# Minibinder variants against a LytTr domain protein

The target was the LytTr DNA-binding domain-containing protein from Pedobacter hartonius.

Target sequence: MLDYTLDELDRRLDPDAFFRLNRQYITSFLAVRSVHNYFNGKLKVYVDPEVPSGIIVSKNRANQFKQWLNR

Starting binder: QNPFAPPPKVPFWIEADSDGDIIIYANKNGKKIEISAGDSDEEIELYEKIFPNKNFKKILKILKELKKKLKKKKKKQ

All structures and binding outcomes described here were computed, not measured.

## The first strand and its surroundings

The first variant changed the binder's I to M at position 14 and A to N at position 26. I14 lay against target I26, sharing a backbone hydrogen bond, while A26, on the second strand, grazed target P49. With these changes, predicted binding appeared greatly diminished. M14 kept both interactions and reached target F18, but binder P11 and F12 lost some packing, suggesting a disturbed fit.

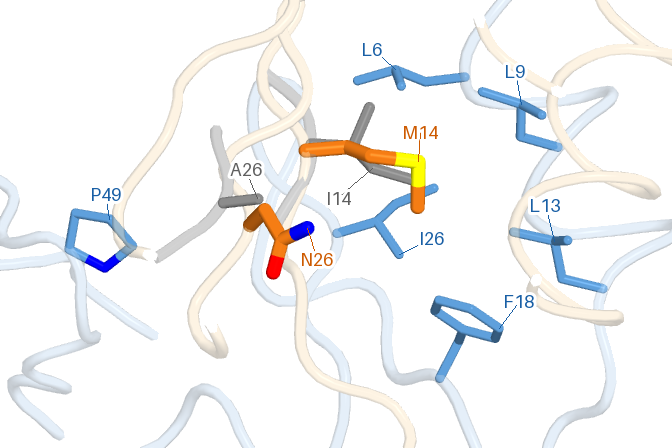
I to M at 14 and A to N at 26 (old gray, new orange), near target F18, I26 and P49 (blue). Each close-up shows one of several predicted models, with close polar atoms joined by dashes; the description keeps to bonds found in a majority of the models.

Next came K to H at position 9 and P to L at position 11. Both loop residues touched target L30, and P11 also met A31 and D48. This variant's modelled binding was weaker than that of the current lead, still the starting design. H9 had no stable contact and L11 lost target A31, probably loosening the loop's hold.

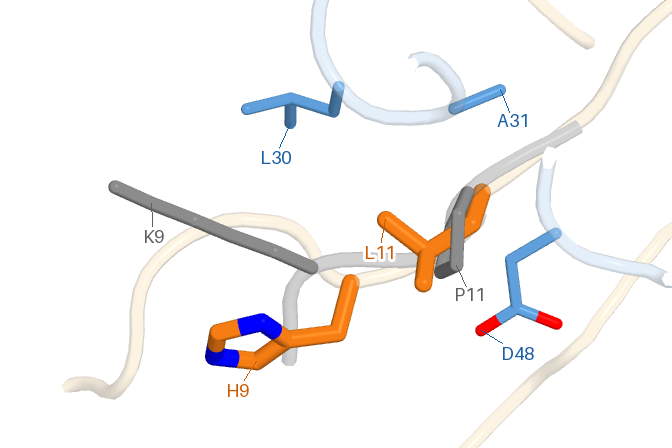
K to H at 9 and P to L at 11, near target L30, A31 and D48.

I to V at position 14 and I to L at position 22 altered the residues resting on target I26 and on T5 and L6, respectively. The binder was expected to grip about as tightly as the current lead. V14 shifted its packing to target L9 and L22 kept its partners, so similar aliphatic shapes seemed acceptable.

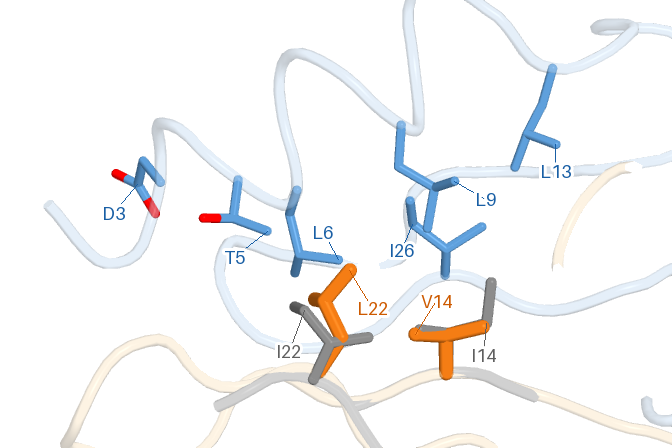
I to V at 14 and I to L at 22, near target T5, L6, L9 and I26.

P to I at position 11, beside target L30, A31 and D48, accompanied E to Q at position 65, where the second helix formed a salt bridge with target R12. Predicted binding appeared diminished. I11 retained proline's contacts, while Q65 made only a hydrogen bond. Lost loop rigidity or lost charge could have been responsible.

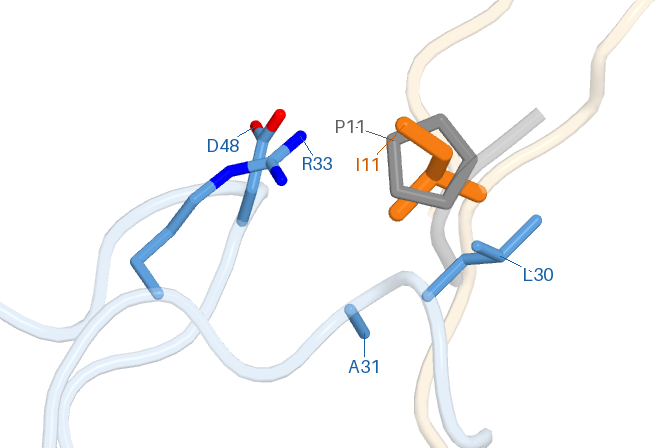
P to I at 11, near target L30, A31 and D48.

F to Y at position 12 and E to L at position 15 replaced a ring against target F18 and S28 and a glutamate against target Y25. Computed binding was about as strong as in the current lead. Y12 preserved the packing and the hydrogen bonds to S28, plausibly because it remained aromatic, and L15 added target Q24.

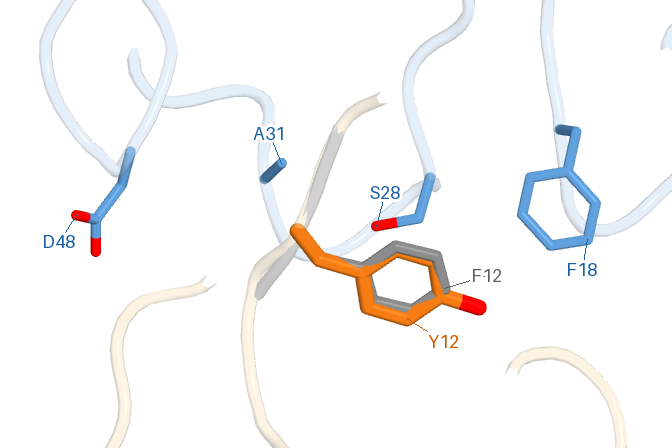
F to Y at 12, near target F18 and S28.

## The strands and the second helix

Y to H at position 25 came with I to L at position 59. Binder Y25 touched target P49, and I59 touched target L13 and F18. Once changed, the binder was predicted to grip more tightly, and it became the current lead. Both residues kept their partners, while binder I14, N55 and L66 gained target F18, A17 and E8, respectively. The helix may have settled better, though neither change was tested alone.

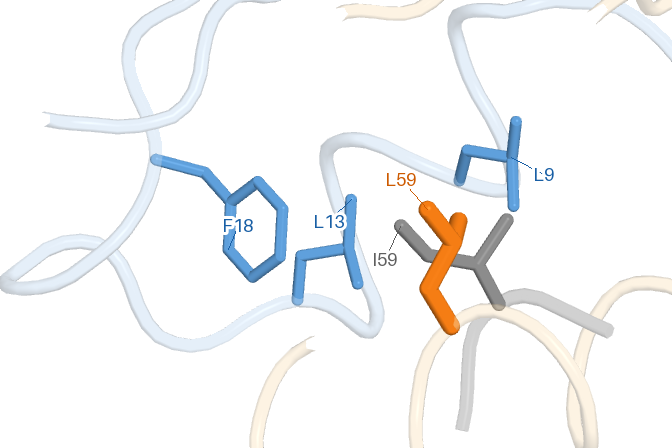
I to L at 59, near target L9, L13 and F18.

On that background, E to P at position 15, beside target Y25, joined A to D at position 26, at the fringe of target P49. Predicted binding appeared sharply diminished, and the binder could not be placed reliably. Proline can break strand pairing, and aspartate may have fitted poorly in alanine's space.

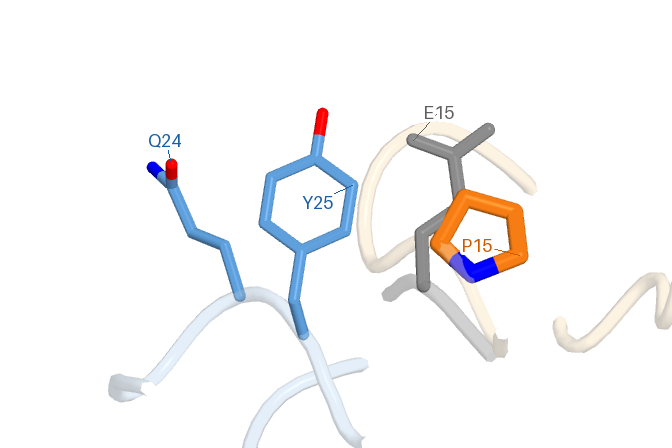
E to P at 15, near target Q24 and Y25.

F to R at position 12 and I to V at position 14 replaced residues that shared target F18 and also touched S28 and I26, respectively. Modelled binding was weaker than in the current lead. The backbone hydrogen bonds survived, but both positions lost F18, as did binder N55. Since valine had been tolerated earlier, arginine was the likelier cause.

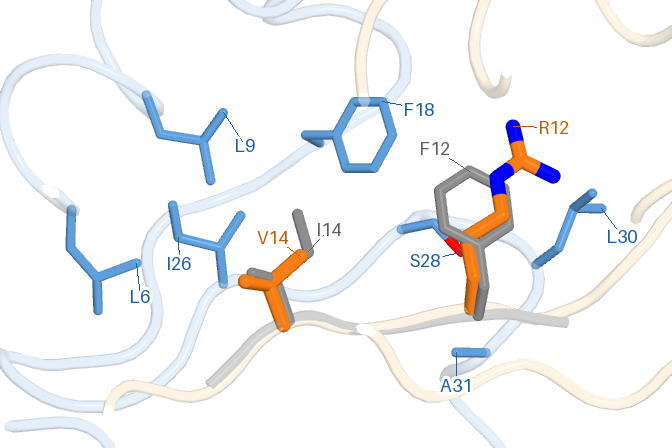
F to R at 12 and I to V at 14, near target F18, I26 and S28.

A to Y at position 26, which skimmed target P49, was paired with L to F at position 59, which sat on target L13 and F18. The expected grip was far looser than the current lead's. F59 traded F18 for target L9, and binder A16 lost target L6. Either new ring might have crowded the fold.

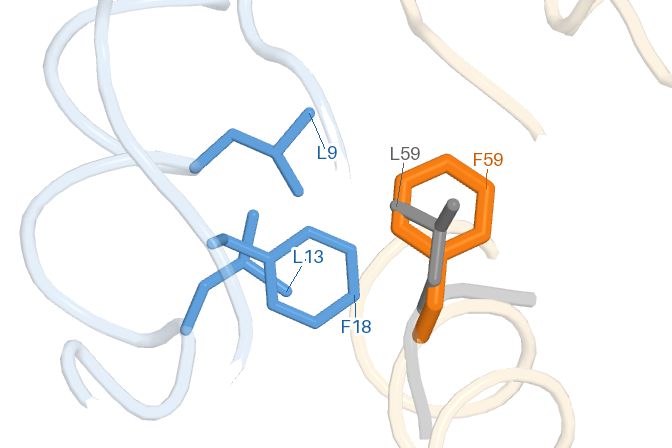
L to F at 59, near target L9, L13 and F18.

E to I at position 15, against target Y25, accompanied K to A at position 69, whose positive charge lay near target R12. Predicted binding appeared essentially unaffected. I15 still touched Y25, and A69 made no lasting contact. Removing the likely repulsion was apparently insufficient in this pairing.

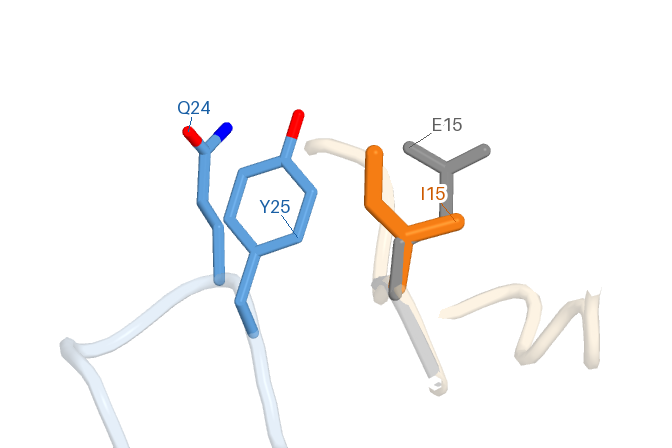
E to I at 15, near target Q24 and Y25.

E to L at position 15 and A to R at position 26 revisited the contact with target Y25 and the marginal one with P49. Computed binding was much weaker than in the current lead. L15 added target Q24, but binder N27 and L59 lost packing on target D48 and F18, respectively. Leucine had been tolerated before, implicating R26, which hardly reached the target and perhaps distorted the binder itself.

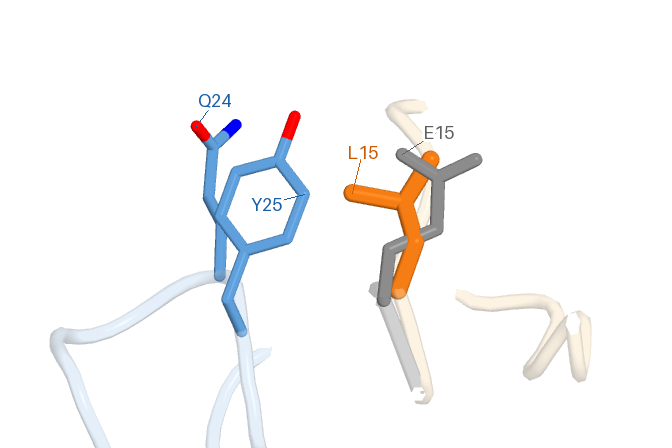
E to L at 15, near target Q24 and Y25.

F to E at position 12 and E to M at position 65 removed the ring on target F18 and S28 and the salt bridge to target R12. The binder was predicted to hold more loosely than the current lead. E12 kept the ring's partners and M65 rested against R12. Acid beside a hydrophobic surface, the missing charge pair, or both could explain the loss.

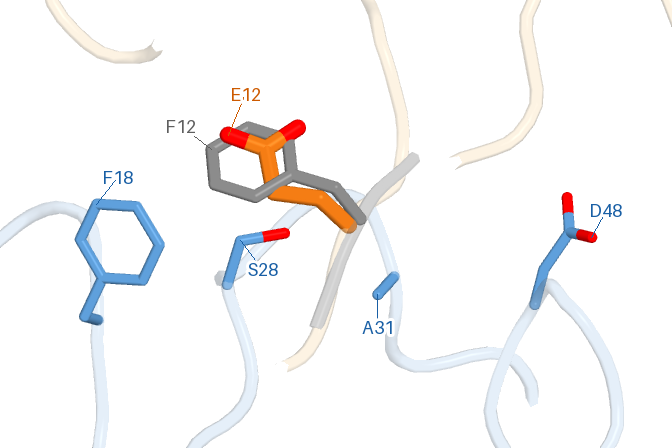
F to E at 12, near target F18 and S28.

V to L at position 10, which brushed target L30, came with I to L at position 14, on target F18 and I26. Modelled binding appeared little changed. L10 stayed peripheral, and L14 lost F18 but kept its packing and backbone bond with I26, which apparently sufficed.

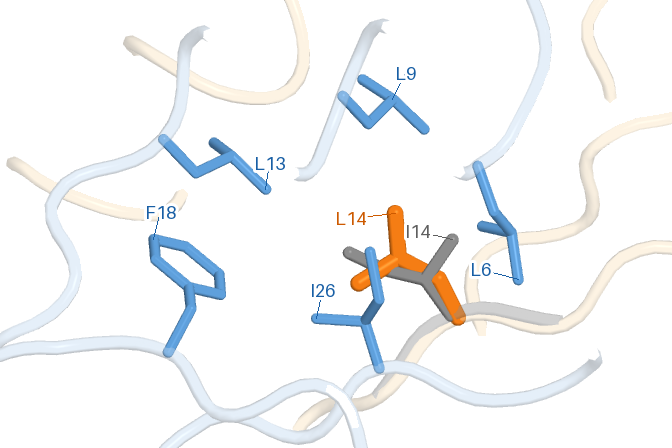
I to L at 14, near target F18 and I26.

## Around the target's N-terminal helix

I to A at position 22 and L to D at position 59 replaced side chains covering target T5, L6 and L9, and L13 and F18, respectively. Predicted binding was far weaker than in the current lead. D59 formed a salt bridge with target R12 but left its hydrophobic partners, A22 scarcely reached the target, and binder I14 lost its packing on target F18 and I26. The charge pair probably could not repay the lost burial.

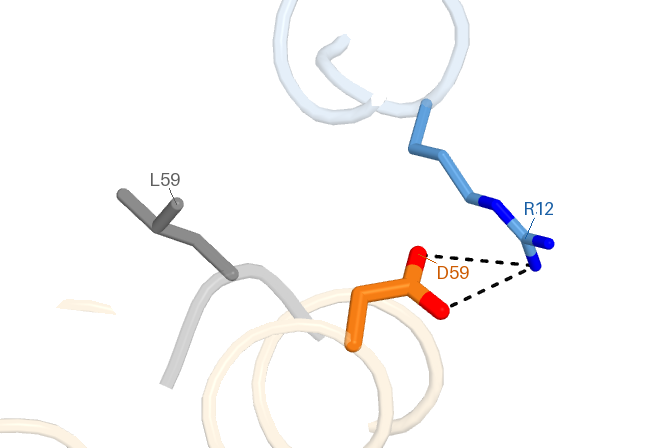
L to D at 59, near target R12, with the old binder overlaid on the new pose.

A to L at position 16 was combined with K to E at position 69. A16 touched target L6 and bonded to the backbone of Q24, while K69 faced target R12. The binder was expected to grip more tightly, and this variant became the current lead. L16 kept alanine's interactions, E69 formed a salt bridge with R12, and binder L59 gained target L9. Fuller packing and turning repulsion into attraction may both have helped.

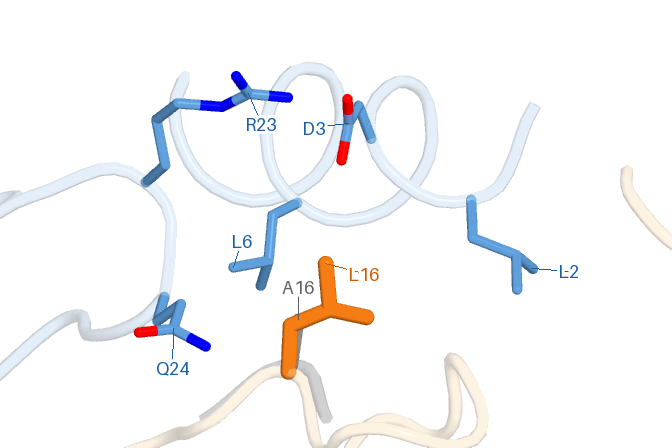
A to L at 16, near target L6 and Q24.

From there came I to S at position 22, against target T5, and E to Q at position 65, now only grazing target R12. Predicted binding appeared diminished. The contacts were unchanged and did not explain this, though serine offered less hydrophobic surface.

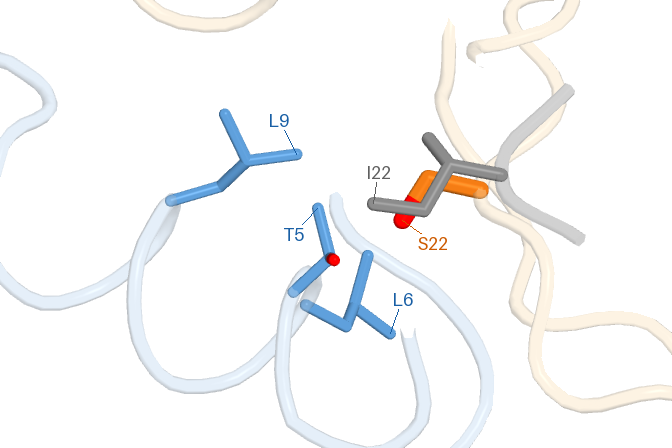
I to S at 22, near target T5, L6 and L9.

## Along the paired strands

I to H at position 14, on target F18 and I26, accompanied G to Y at position 20, which had no consistent target contact. Computed binding was much weaker than in the current lead, with no dependable placement of the binder. Burying a polar ring or replacing a flexible glycine could have been disruptive.

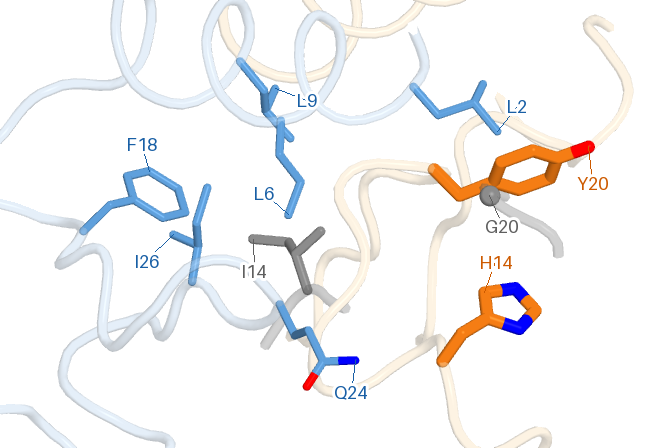
I to H at 14 and G to Y at 20, overlaid on the earlier pose, near target L6, F18 and I26.

P to Q at position 11, beside target A31 and D48, joined W to I at position 13. W13 spanned target Y25, T27, A31, V47, P49 and V51, and hydrogen-bonded to the P49 backbone. The predicted grip was looser than the current lead's. Q11 added target L30, but I13 lost Y25, P49, V51 and the hydrogen bond, suggesting it was too small for the site.

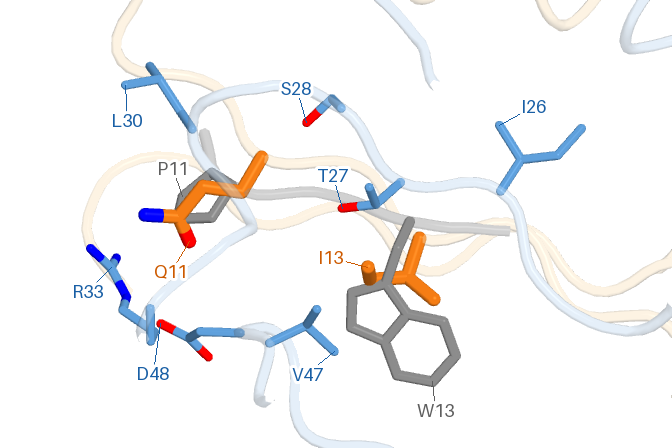
W to I at 13 and P to Q at 11, near target T27, L30, V47 and D48.

L to Q at position 16 and L to E at position 59 replaced the leucines on target L6 and on L9, L13 and F18. Modelled binding appeared greatly diminished. Q16 added hydrogen bonds to the backbone of target Y4 and L6, but E59 lost L9, and binder I14 stopped packing against target F18 and I26. Charge in this hydrophobic patch probably outweighed the new bonds.

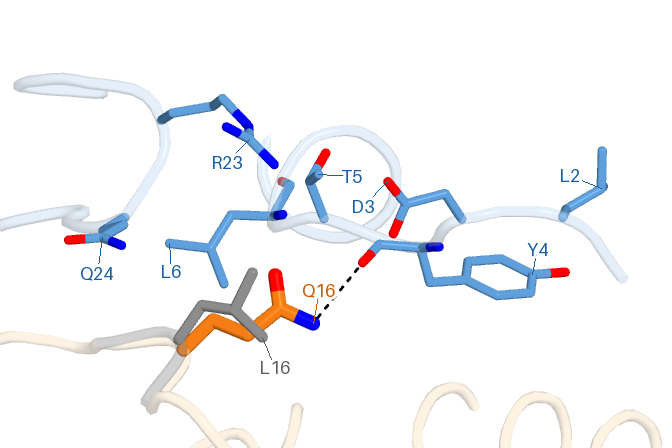
L to Q at 16, near target Y4, L6 and Q24.

## The whole interface

The best design carried Y to H at position 25, I to L at position 59, A to L at position 16 and K to E at position 69. It was predicted to bind far better than the start, with a confidently modelled interface.

Final binder: QNPFAPPPKVPFWIELDSDGDIIIHANKNGKKIEISAGDSDEEIELYEKIFPNKNFKKLLKILKELKKELKKKKKKQ

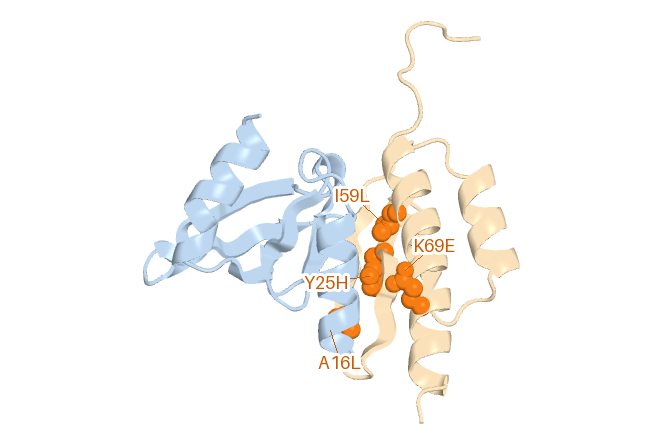
The final complex, with the target pale blue, the binder pale orange and changed side chains as orange spheres.

The predictions favored a strand pairing binder positions 12, 14 and 16 with the backbone of target S28, I26 and Q24. They preferred an aromatic at 12 beside target F18, tryptophan at 13 reaching target P49, and aliphatic side chains at 14, 16 and 22. Proline suited the loop at 11, and the best design kept histidine at 25. On the helix, they favored leucine at 59 against target L9, L13 and F18, with an acidic partner for target R12, finally E69.

Because changes came in pairs, individual effects remained inferences. Predicted binding fell in variants with charge at 12 or 59, phenylalanine at 59, small residues at 22, histidine at 14, proline at 15 or no glutamate at 65. Every variant replacing binder A26 fared far worse, suggesting that this position needed to stay small despite its minimal contact with the target.